# A nanobody against Methanothrix glutaredoxin

Target, glutaredoxin from an unclassified Methanothrix (possibly one domain of it): MQACHGSPGMADLIRIYTRPQCIDSEKIKAALQEQNWTFTELSWDDHFADISTDLRLAGKITEPSDLVSPVIRAGGVWITSCEARRLWLK

Starting nanobody, numbered sequentially along the chain: QVQLVESGGGLAKPGGSLRLSCVATGTLFSESNVGWYRQAPGKDRELVAEIEPNGIPNYADSVKGRFTISRDDAKNAVYLQMSDLKSEDTAVYYCNIVRLYSDGGIYSLNLYWGQGTRVTVSS

Predicted structure:
């Protein structure tokens, strides 16, 4: 169930980290747009070290090779590609 | 129905202190990430501080050492103690709750905002 979204100025709350030529990144972005989520897109490659560290500390991955694009940060919560597919793609 | 009510805003002088409170109803507060964001006139909303269910806080660089976030799960409340206030801290402050939750393989992301409390710092 989707909670109520805020207006303009909420971009920093939802961030999606994507890679070029990634089918899942494009599908999830399209689903976010269709479902009227406001988000900021950031480069996975530019942020890989931070993503890897934070998702490991959050217990979402064990090793960097477990990372799959995209990942999403919603407020203070990391959302993996698998979780995002369940949330937005069914 | 989830409601978040912020309070504690007001007028302060530079160097002064304020304590913001946010009380939530209708949610699993103890399992949620909770935070404070602020929005100054003509600017985008920005993170100020957030605190995980396990009590680990995170602060924006601009407020580190001056602001302290805390939570009281028994009262469904999050607080922001603001000290050494500066004119650039003037903004509307918003409480936010985020919870990623799954039940029977069905995932939900609960994201809620309060209506805000105004903080003005002026000499």
């Amino acid at each position: 169930m989707q909670a109520c979204h805020g207006s303009p100025g909420m971009a920093d709350l939802i961030r999606i980290y994507t890679r070029p030529q990634c089918i899942d990144s494009e599908k999830i972005k399209a689903a976010l747009q269709e479902q009227n989520w406001t988000f900021t897109e950031l480069s996975w490659d530019d942020h890989f070290a931070d993503i890897s560290t934070d998702l490991r500390l959050a217990g979402k991955i064990t090793e960097p090779s477990d990372l799959v694009s995209p990942v999403i940060r919603a407020g203070g919560v990391w959302i993996t590609s698998c979780e995002a597919r369940r949330l937005w793609l069914k | 129905q989830v409601q978040l009510v912020e309070s504690g805003g007001g007028l302060a002088k530079p160097g002064g202190s304020l304590r913001l409170s946010c009380v939530a109803t209708g949610t699993l507060f103890s399992e949620s990430n909770v935070g404070w964001y602020r929005q100054a006139p003509g600017k985008d909303r920005e993170l100020v501080a957030e605190i995980e269910p396990n009590g680990i806080p995170n602060y924006a660089d601009s407020v580190k050492g001056r602001f302290t976030i805390s939570r009281d799960d028994a009262k469904n409340a999050v607080y922001l103690q603001m000290s050494d206030l500066k004119s650039e801290d003037t903004a509307v402050y918003y409480c936010n709750i985020v919870r990623l939750y799954s039940d029977g393989g069905i995932y939900s992301l609960n994201l809620y905002w309060g209506q805000g409390t105004r903080v003005t710092v002026s000499s």

Every structure and every effect on binding described here comes from computation, not experiment.

## CDR3 and the helix around target Leu87

Once I106D/Y107L is made, the binder is predicted to grip the target more tightly than the starting design does. In CDR3, Leu107 covers the same helical residues as the tyrosine, target Glu83, Arg86 and Leu87, so the aromatic ring appears dispensable. Ile106 had no stable partner, whereas Asp106 grazes Arg86 and may complement its charge. Neither swap is isolated, and both carry forward.

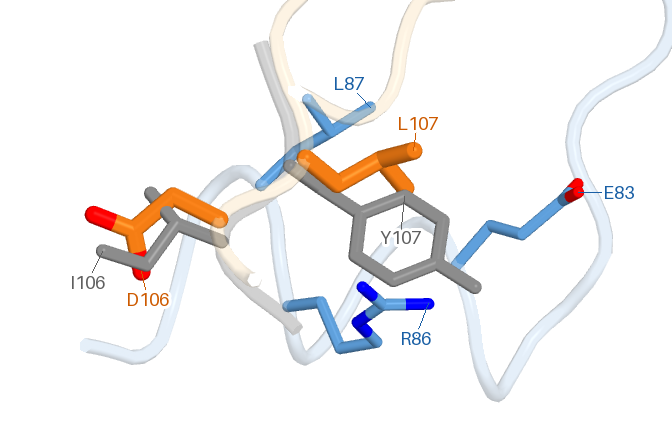
Y107L and I106D beside target Glu83, Arg86 and Leu87, with old side chains gray, new ones orange and target residues blue. In every panel, a dashed line is a polar contact in that particular model; a bond that most other predictions lack is treated as absent in the text.

Following N33Y/L107A/S108V/L109G, predicted binding is sharply reduced, and the variant cannot be placed reliably on the target. Binder Asn33 and Ser108 made only glancing contacts, but Leu107 lay along the helix and Leu109 nestled among target Ile79, Leu87 and Trp88. Stripping both leucines plausibly removes a hydrophobic anchor, though the bulky Tyr33 could also contribute.

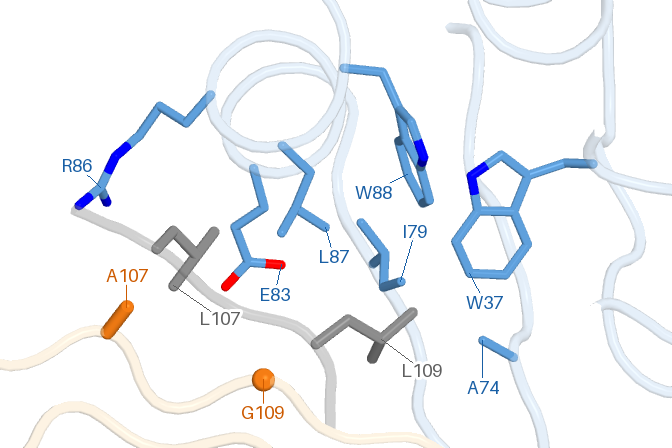
L107A and L109G laid onto the earlier design's pose, near target Ile79, Glu83, Arg86, Leu87 and Trp88.

## Around target Gly76 and Val77

For N33S/G105Y, modelled affinity rises substantially. In CDR1, Asn33 only skimmed target Gly75, Gly76 and Val77; the shorter Ser33 sits against Gly76 and hydrogen-bonds to its backbone. Nearby, binder Glu52 gains a salt bridge to target Arg73, and Pro53 settles on Val77. Tyr105 merely brushes target Arg86 in this model, without the glycine's backbone hydrogen bond. The contacts suggest that serine allows a closer fit, and the pair joins the best design so far.

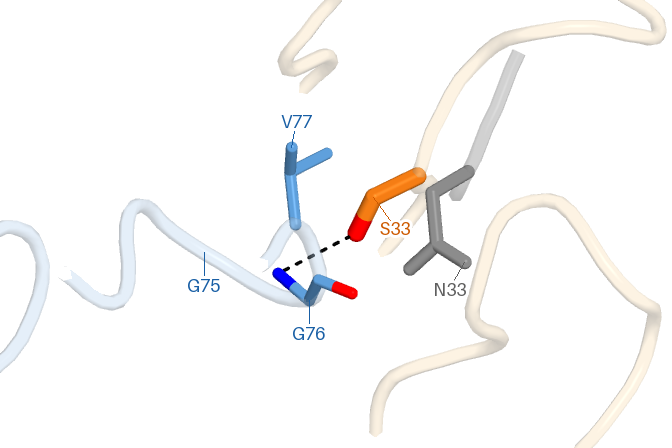
N33S beside target Gly75, Gly76 and Val77.

With V98L/N110D, the binder is expected to hold the target more loosely than the best design so far. CDR3's Leu98 keeps the valine's contacts with target Ala74 and Val77 and reaches Leu13, while position 110 has no lasting contact either way. However, binder Leu109 slips off Trp37 and Ala74, and Asn54 loses a hydrogen bond to the backbone of target Leu57. The longer side chain may displace its neighbours, and the swaps are dropped.

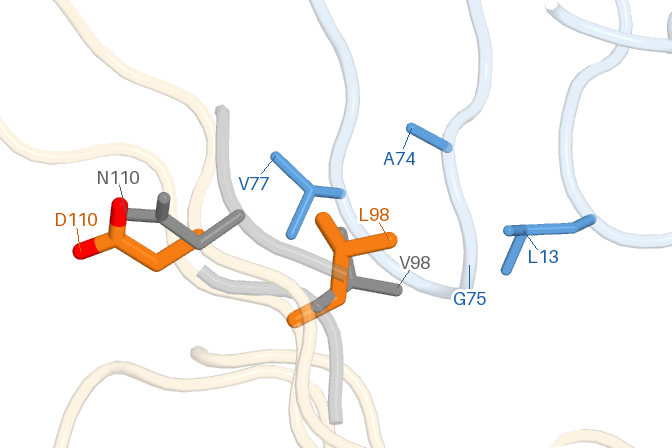
V98L and N110D with target Leu13, Ala74, Gly75 and Val77.

## The patch around target Leu13 and Trp37

After E52A/D103R/S108R/L111I, computed binding is enhanced. Ile111 rests on target Leu13 and Trp37, as the leucine did. In CDR2, Ala52 gives up the salt bridge to target Arg73 and only just reaches Gly76. Position 103 still has no steady partner, and position 108 still grazes target Leu87. These contacts do not explain the gain, but all four swaps are kept.

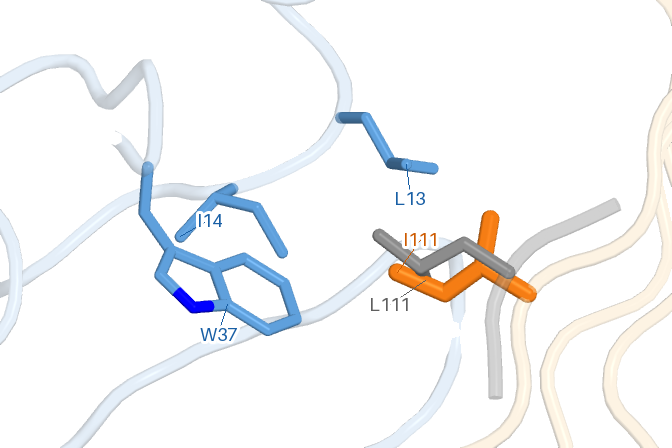
L111I beside target Leu13, Ile14 and Trp37.

Predicted affinity drops steeply with A52L/V98Y/R108H/I111Y. Tyr111 keeps target Trp37 but loses Leu13. Tyr98 adds Gly75 to the valine's contacts, yet binder Pro53 comes away from Val77. Positions 52 and 108 remain marginal. Aromatic rings may be too large where compact aliphatic side chains fitted, although no single swap can be blamed.

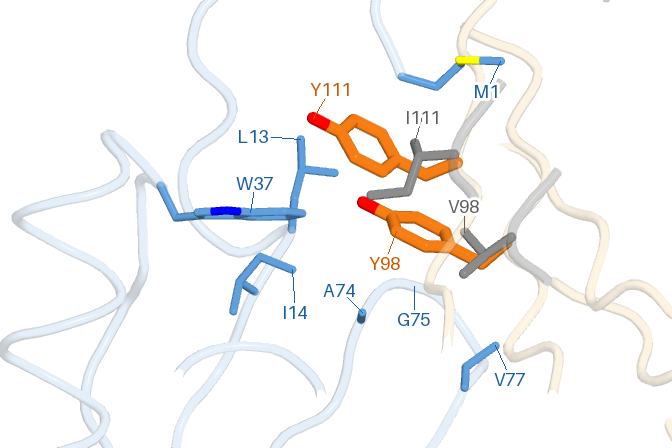
V98Y and I111Y near target Leu13, Trp37, Ala74, Gly75 and Val77.

Once E50T/N96Y/Y105D/L109I is made, the modelled grip is far looser than that of the best design so far. CDR2's Glu50 formed salt bridges with target Arg15 and Arg73 and a hydrogen bond to the Gly76 backbone; the short, neutral threonine simply leans on Gly76. Ile109, branched nearer its backbone, keeps target Trp37 and Leu87 but loses Ala74, Ile79 and Trp88. Asp105 retains the backbone hydrogen bond to Arg86 that Tyr105 makes in the current model. Tyr96 gains packing on Leu13 and Gly75, which apparently cannot offset the losses.

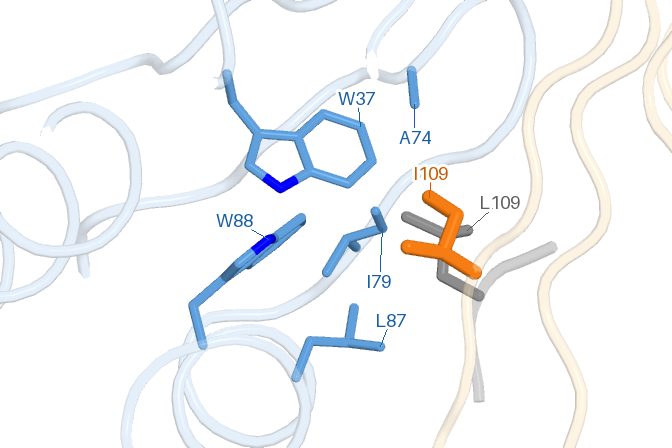
L109I among target Trp37, Ala74, Ile79, Leu87 and Trp88.

## Target Val77 and the rim of the site

Following P53T/N96D/L100Y/R108K, predicted binding is reduced. CDR3's Tyr100 keeps the leucine's contacts with target Val77 and Leu87, adds Ile79 and hydrogen-bonds to Glu83. Against that, Thr53 loses the proline's snug contact with Val77, Asp96 presses a charge against hydrophobic Leu13, and Lys108 approaches the like-charged target Lys90. Any of these could outweigh the tyrosine's extra contacts.

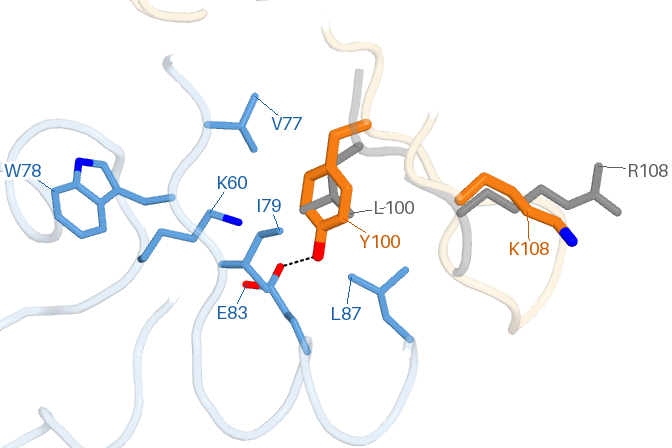
L100Y and R108K with target Lys60, Val77, Ile79, Glu83 and Leu87.

For V98I/S102R/Y105L/I111R, computed affinity falls a long way, and no dependable binding arrangement emerges. Arginine puts a charge where binder Ile111 covered target Leu13 and Trp37, and another at position 102, which skirted the positive target Arg86. Both are plausible costs, but they cannot be separated from the swaps at 98 and 105.

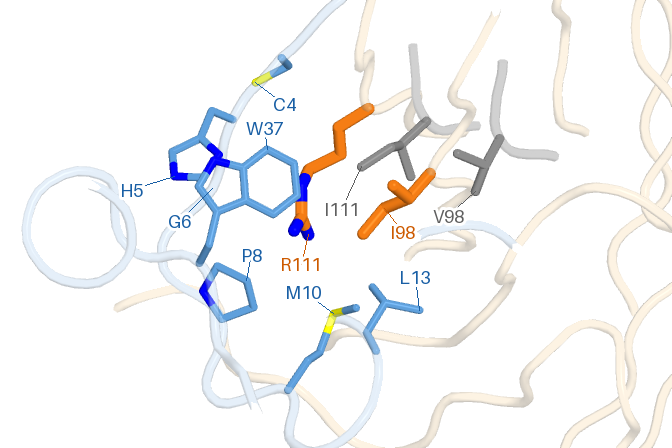
I111R and V98I shown with target residues including Met10, Leu13 and Trp37.

With P57T/Y105G, the binder is predicted to hold on about as tightly as the best design so far, which stays in place. Binder position 57 has no steady target contact as either proline or threonine. Gly105 makes the same hydrogen bond to target Arg86 as the tyrosine, since it comes from the backbone. The ring thus seems to add little, which points to N33S as the likelier source of the earlier N33S/G105Y gain.

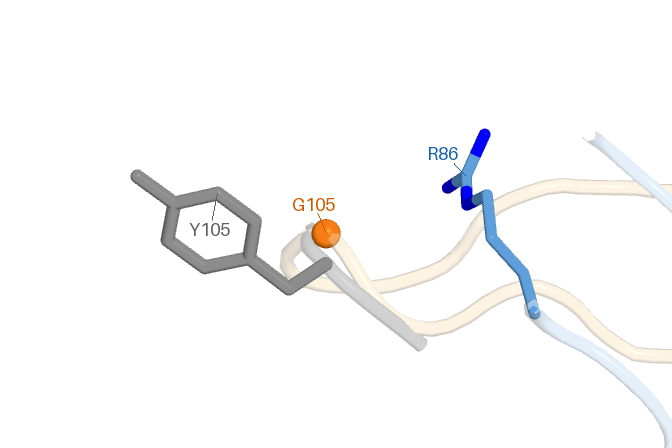
Y105G beside target Arg86.

After P53Y/G104T, modelled binding is weaker. The compact Pro53 sat on target Val77, whereas Tyr53 only brushes Ala58. Thr104 grazes Arg86 as the glycine did, but binder Tyr105 loses its backbone hydrogen bond there and Leu100 leaves target Leu87. Replacing a rigid proline and a flexible glycine may reshape both loops.

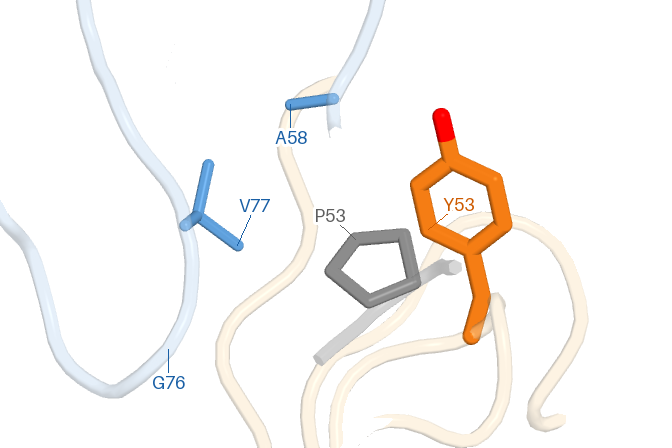
P53Y near target Ala58, Gly76 and Val77.

## The face from target Gly76 to Trp88

Expected affinity is much lower with S33D/L100M. Asp33 touches target Gly76 and Val77 but loses the serine's hydrogen bond, probably because a carboxylate cannot donate one to a backbone carbonyl. Met100 keeps Val77 and trades Leu87 for Ile79. Binder Pro53 also leaves Val77, and Arg108 moves close to the positive target Lys90.

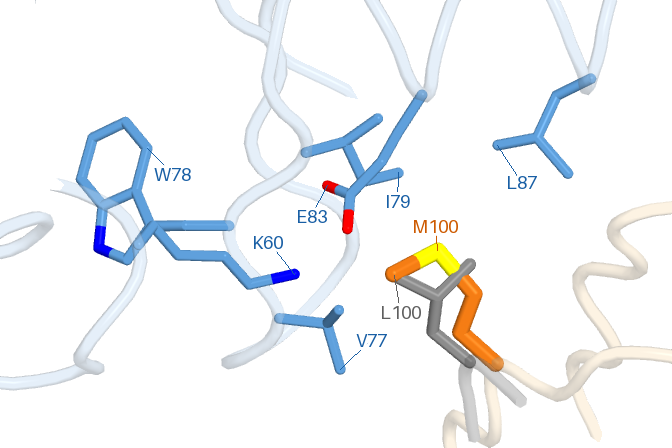
L100M with target Val77, Ile79, Glu83 and Leu87.

Once S33H/V98I/L100F/L107Y is made, the predicted grip is much looser than that of the best design so far. His33 lies on target Gly76 and Val77 without the serine's hydrogen bond. Ile98 adds Leu13 and Gly75, Phe100 adds Glu83, and Tyr107 covers the same helical residues as the leucine. Yet the binder shifts, breaking Pro53's contact with Val77 and Tyr105's bond to Arg86. The combined bulk seems to keep it from seating as before.

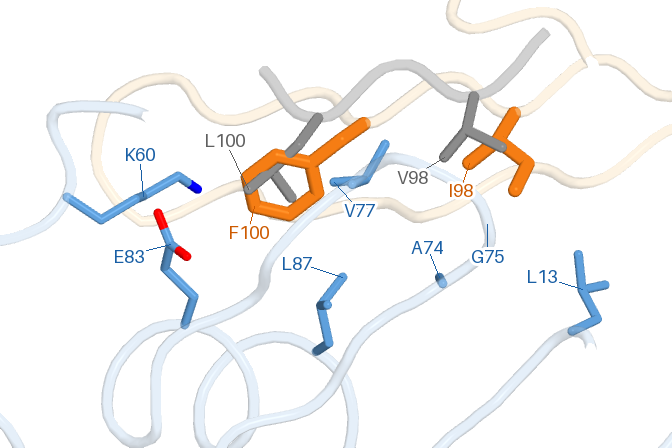
V98I and L100F near target Leu13, Ala74, Val77, Glu83 and Leu87.

Following L100Q/L109Y, computed binding is greatly reduced, and the complex has no trustworthy predicted arrangement. Glutamine puts a polar group where binder Leu100 bridged target Val77 and Leu87. Tyrosine may overfill the hydrophobic pocket around binder Leu109, lined by target Trp37, Ala74, Ile79, Leu87 and Trp88.

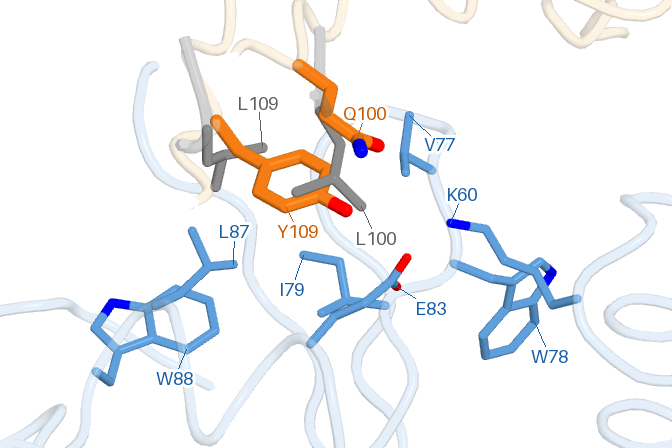
L109Y and L100Q with target Val77, Ile79, Glu83, Leu87 and Trp88.

For L100Q/G104H/Y105N/L107P, predicted affinity goes down. Gln100 keeps target Val77 and exchanges its Leu87 contact for hydrogen bonds to Lys60 and Glu83. Pro107 still lies along the helix and Asn105 keeps the backbone bond to Arg86, but His104 finds no stable partner and Leu109 loses target Trp37. The new polar bonds may not repay the lost hydrophobic packing. Since Gln100 can be accommodated here, L109Y looks the likelier cause of the preceding, larger loss.

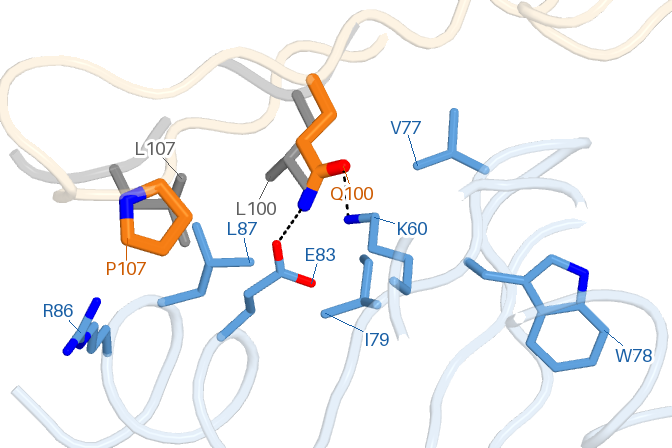
L100Q and L107P near target Lys60, Val77, Glu83, Arg86 and Leu87.

With S33T/Y105G, the binder is expected to grip less tightly than the best design so far. Gly105 again keeps the backbone bond to target Arg86. Thr33 contacts Gly76 but lacks the serine's hydrogen bond, and binder Pro53 lifts off Val77. Because Y105G made little difference alongside P57T, the threonine is the probable cause: even an added methyl group may disturb this close fit.

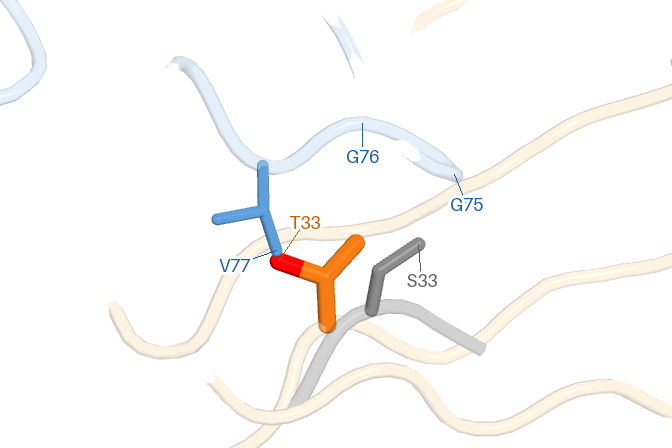
S33T beside target Gly75, Gly76 and Val77.

After I56W/L109R, modelled binding is severely reduced, with no reliable placement on the target. Arginine brings a charge to the hydrophobic pocket that held binder Leu109, where burial would likely be costly. The much larger Trp56 may also upset CDR2, where isoleucine rested on target Leu57.

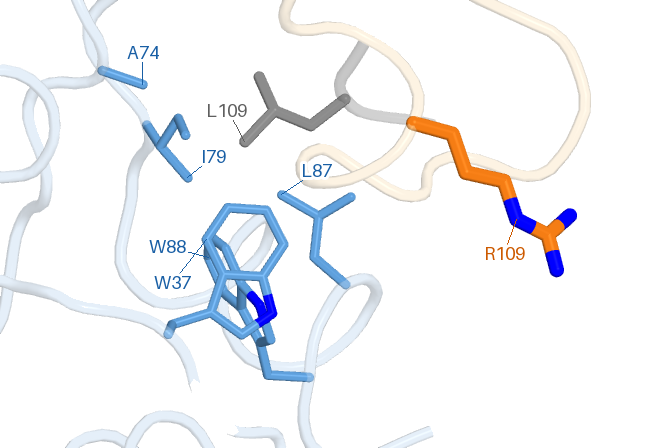
L109R laid onto the earlier design's pose, among target Trp37, Ala74, Ile79, Leu87 and Trp88.

## What this target wants from a binder

The best design overall carries N33S/E52A/D103R/G105Y/I106D/Y107L/S108R/L111I. It has a confidently modelled interface and is predicted to bind far better than the start.

Its sequence: QVQLVESGGGLAKPGGSLRLSCVATGTLFSESSVGWYRQAPGKDRELVAEIAPNGIPNYADSVKGRFTISRDDAKNAVYLQMSDLKSEDTAVYYCNIVRLYSRGYDLRLNIYWGQGTRVTVSS

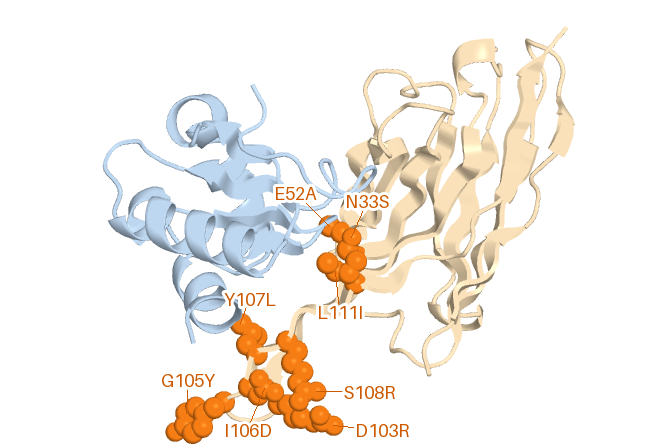
The whole final complex, with the target pale blue, the binder pale orange and side chains that differ from the start as orange spheres.

The predictions favor moderately sized aliphatic side chains in CDR3: Leu109 in the pocket beside target Trp88, Leu100 across Val77 and Leu87, Leu107 along the helix, Val98 on Ala74 and Val77, and Ile111 on Leu13 and Trp37. Binder framework residues Tyr37 and Trp113 help cover Leu13. Every variant that replaces Leu109 fares much worse, although each carries other swaps too.

Around target Gly76, they favor a small hydrogen-bond donor, Ser33, and an acidic Glu50 paired with Arg15 and Arg73. Binder Pro53 on Val77 and Ile56 on Leu57 complete this side. Position 105 bonds to target Arg86 through its backbone and appears tolerant of different side chains.

The predictions argue against enlarging positions 33 and 98, putting rings or charges at 109 and 111, and displacing Pro53 from Val77. Extra contacts from a larger side chain repeatedly come with losses elsewhere, so the modelled interface favors preserving the close fit of all three loops.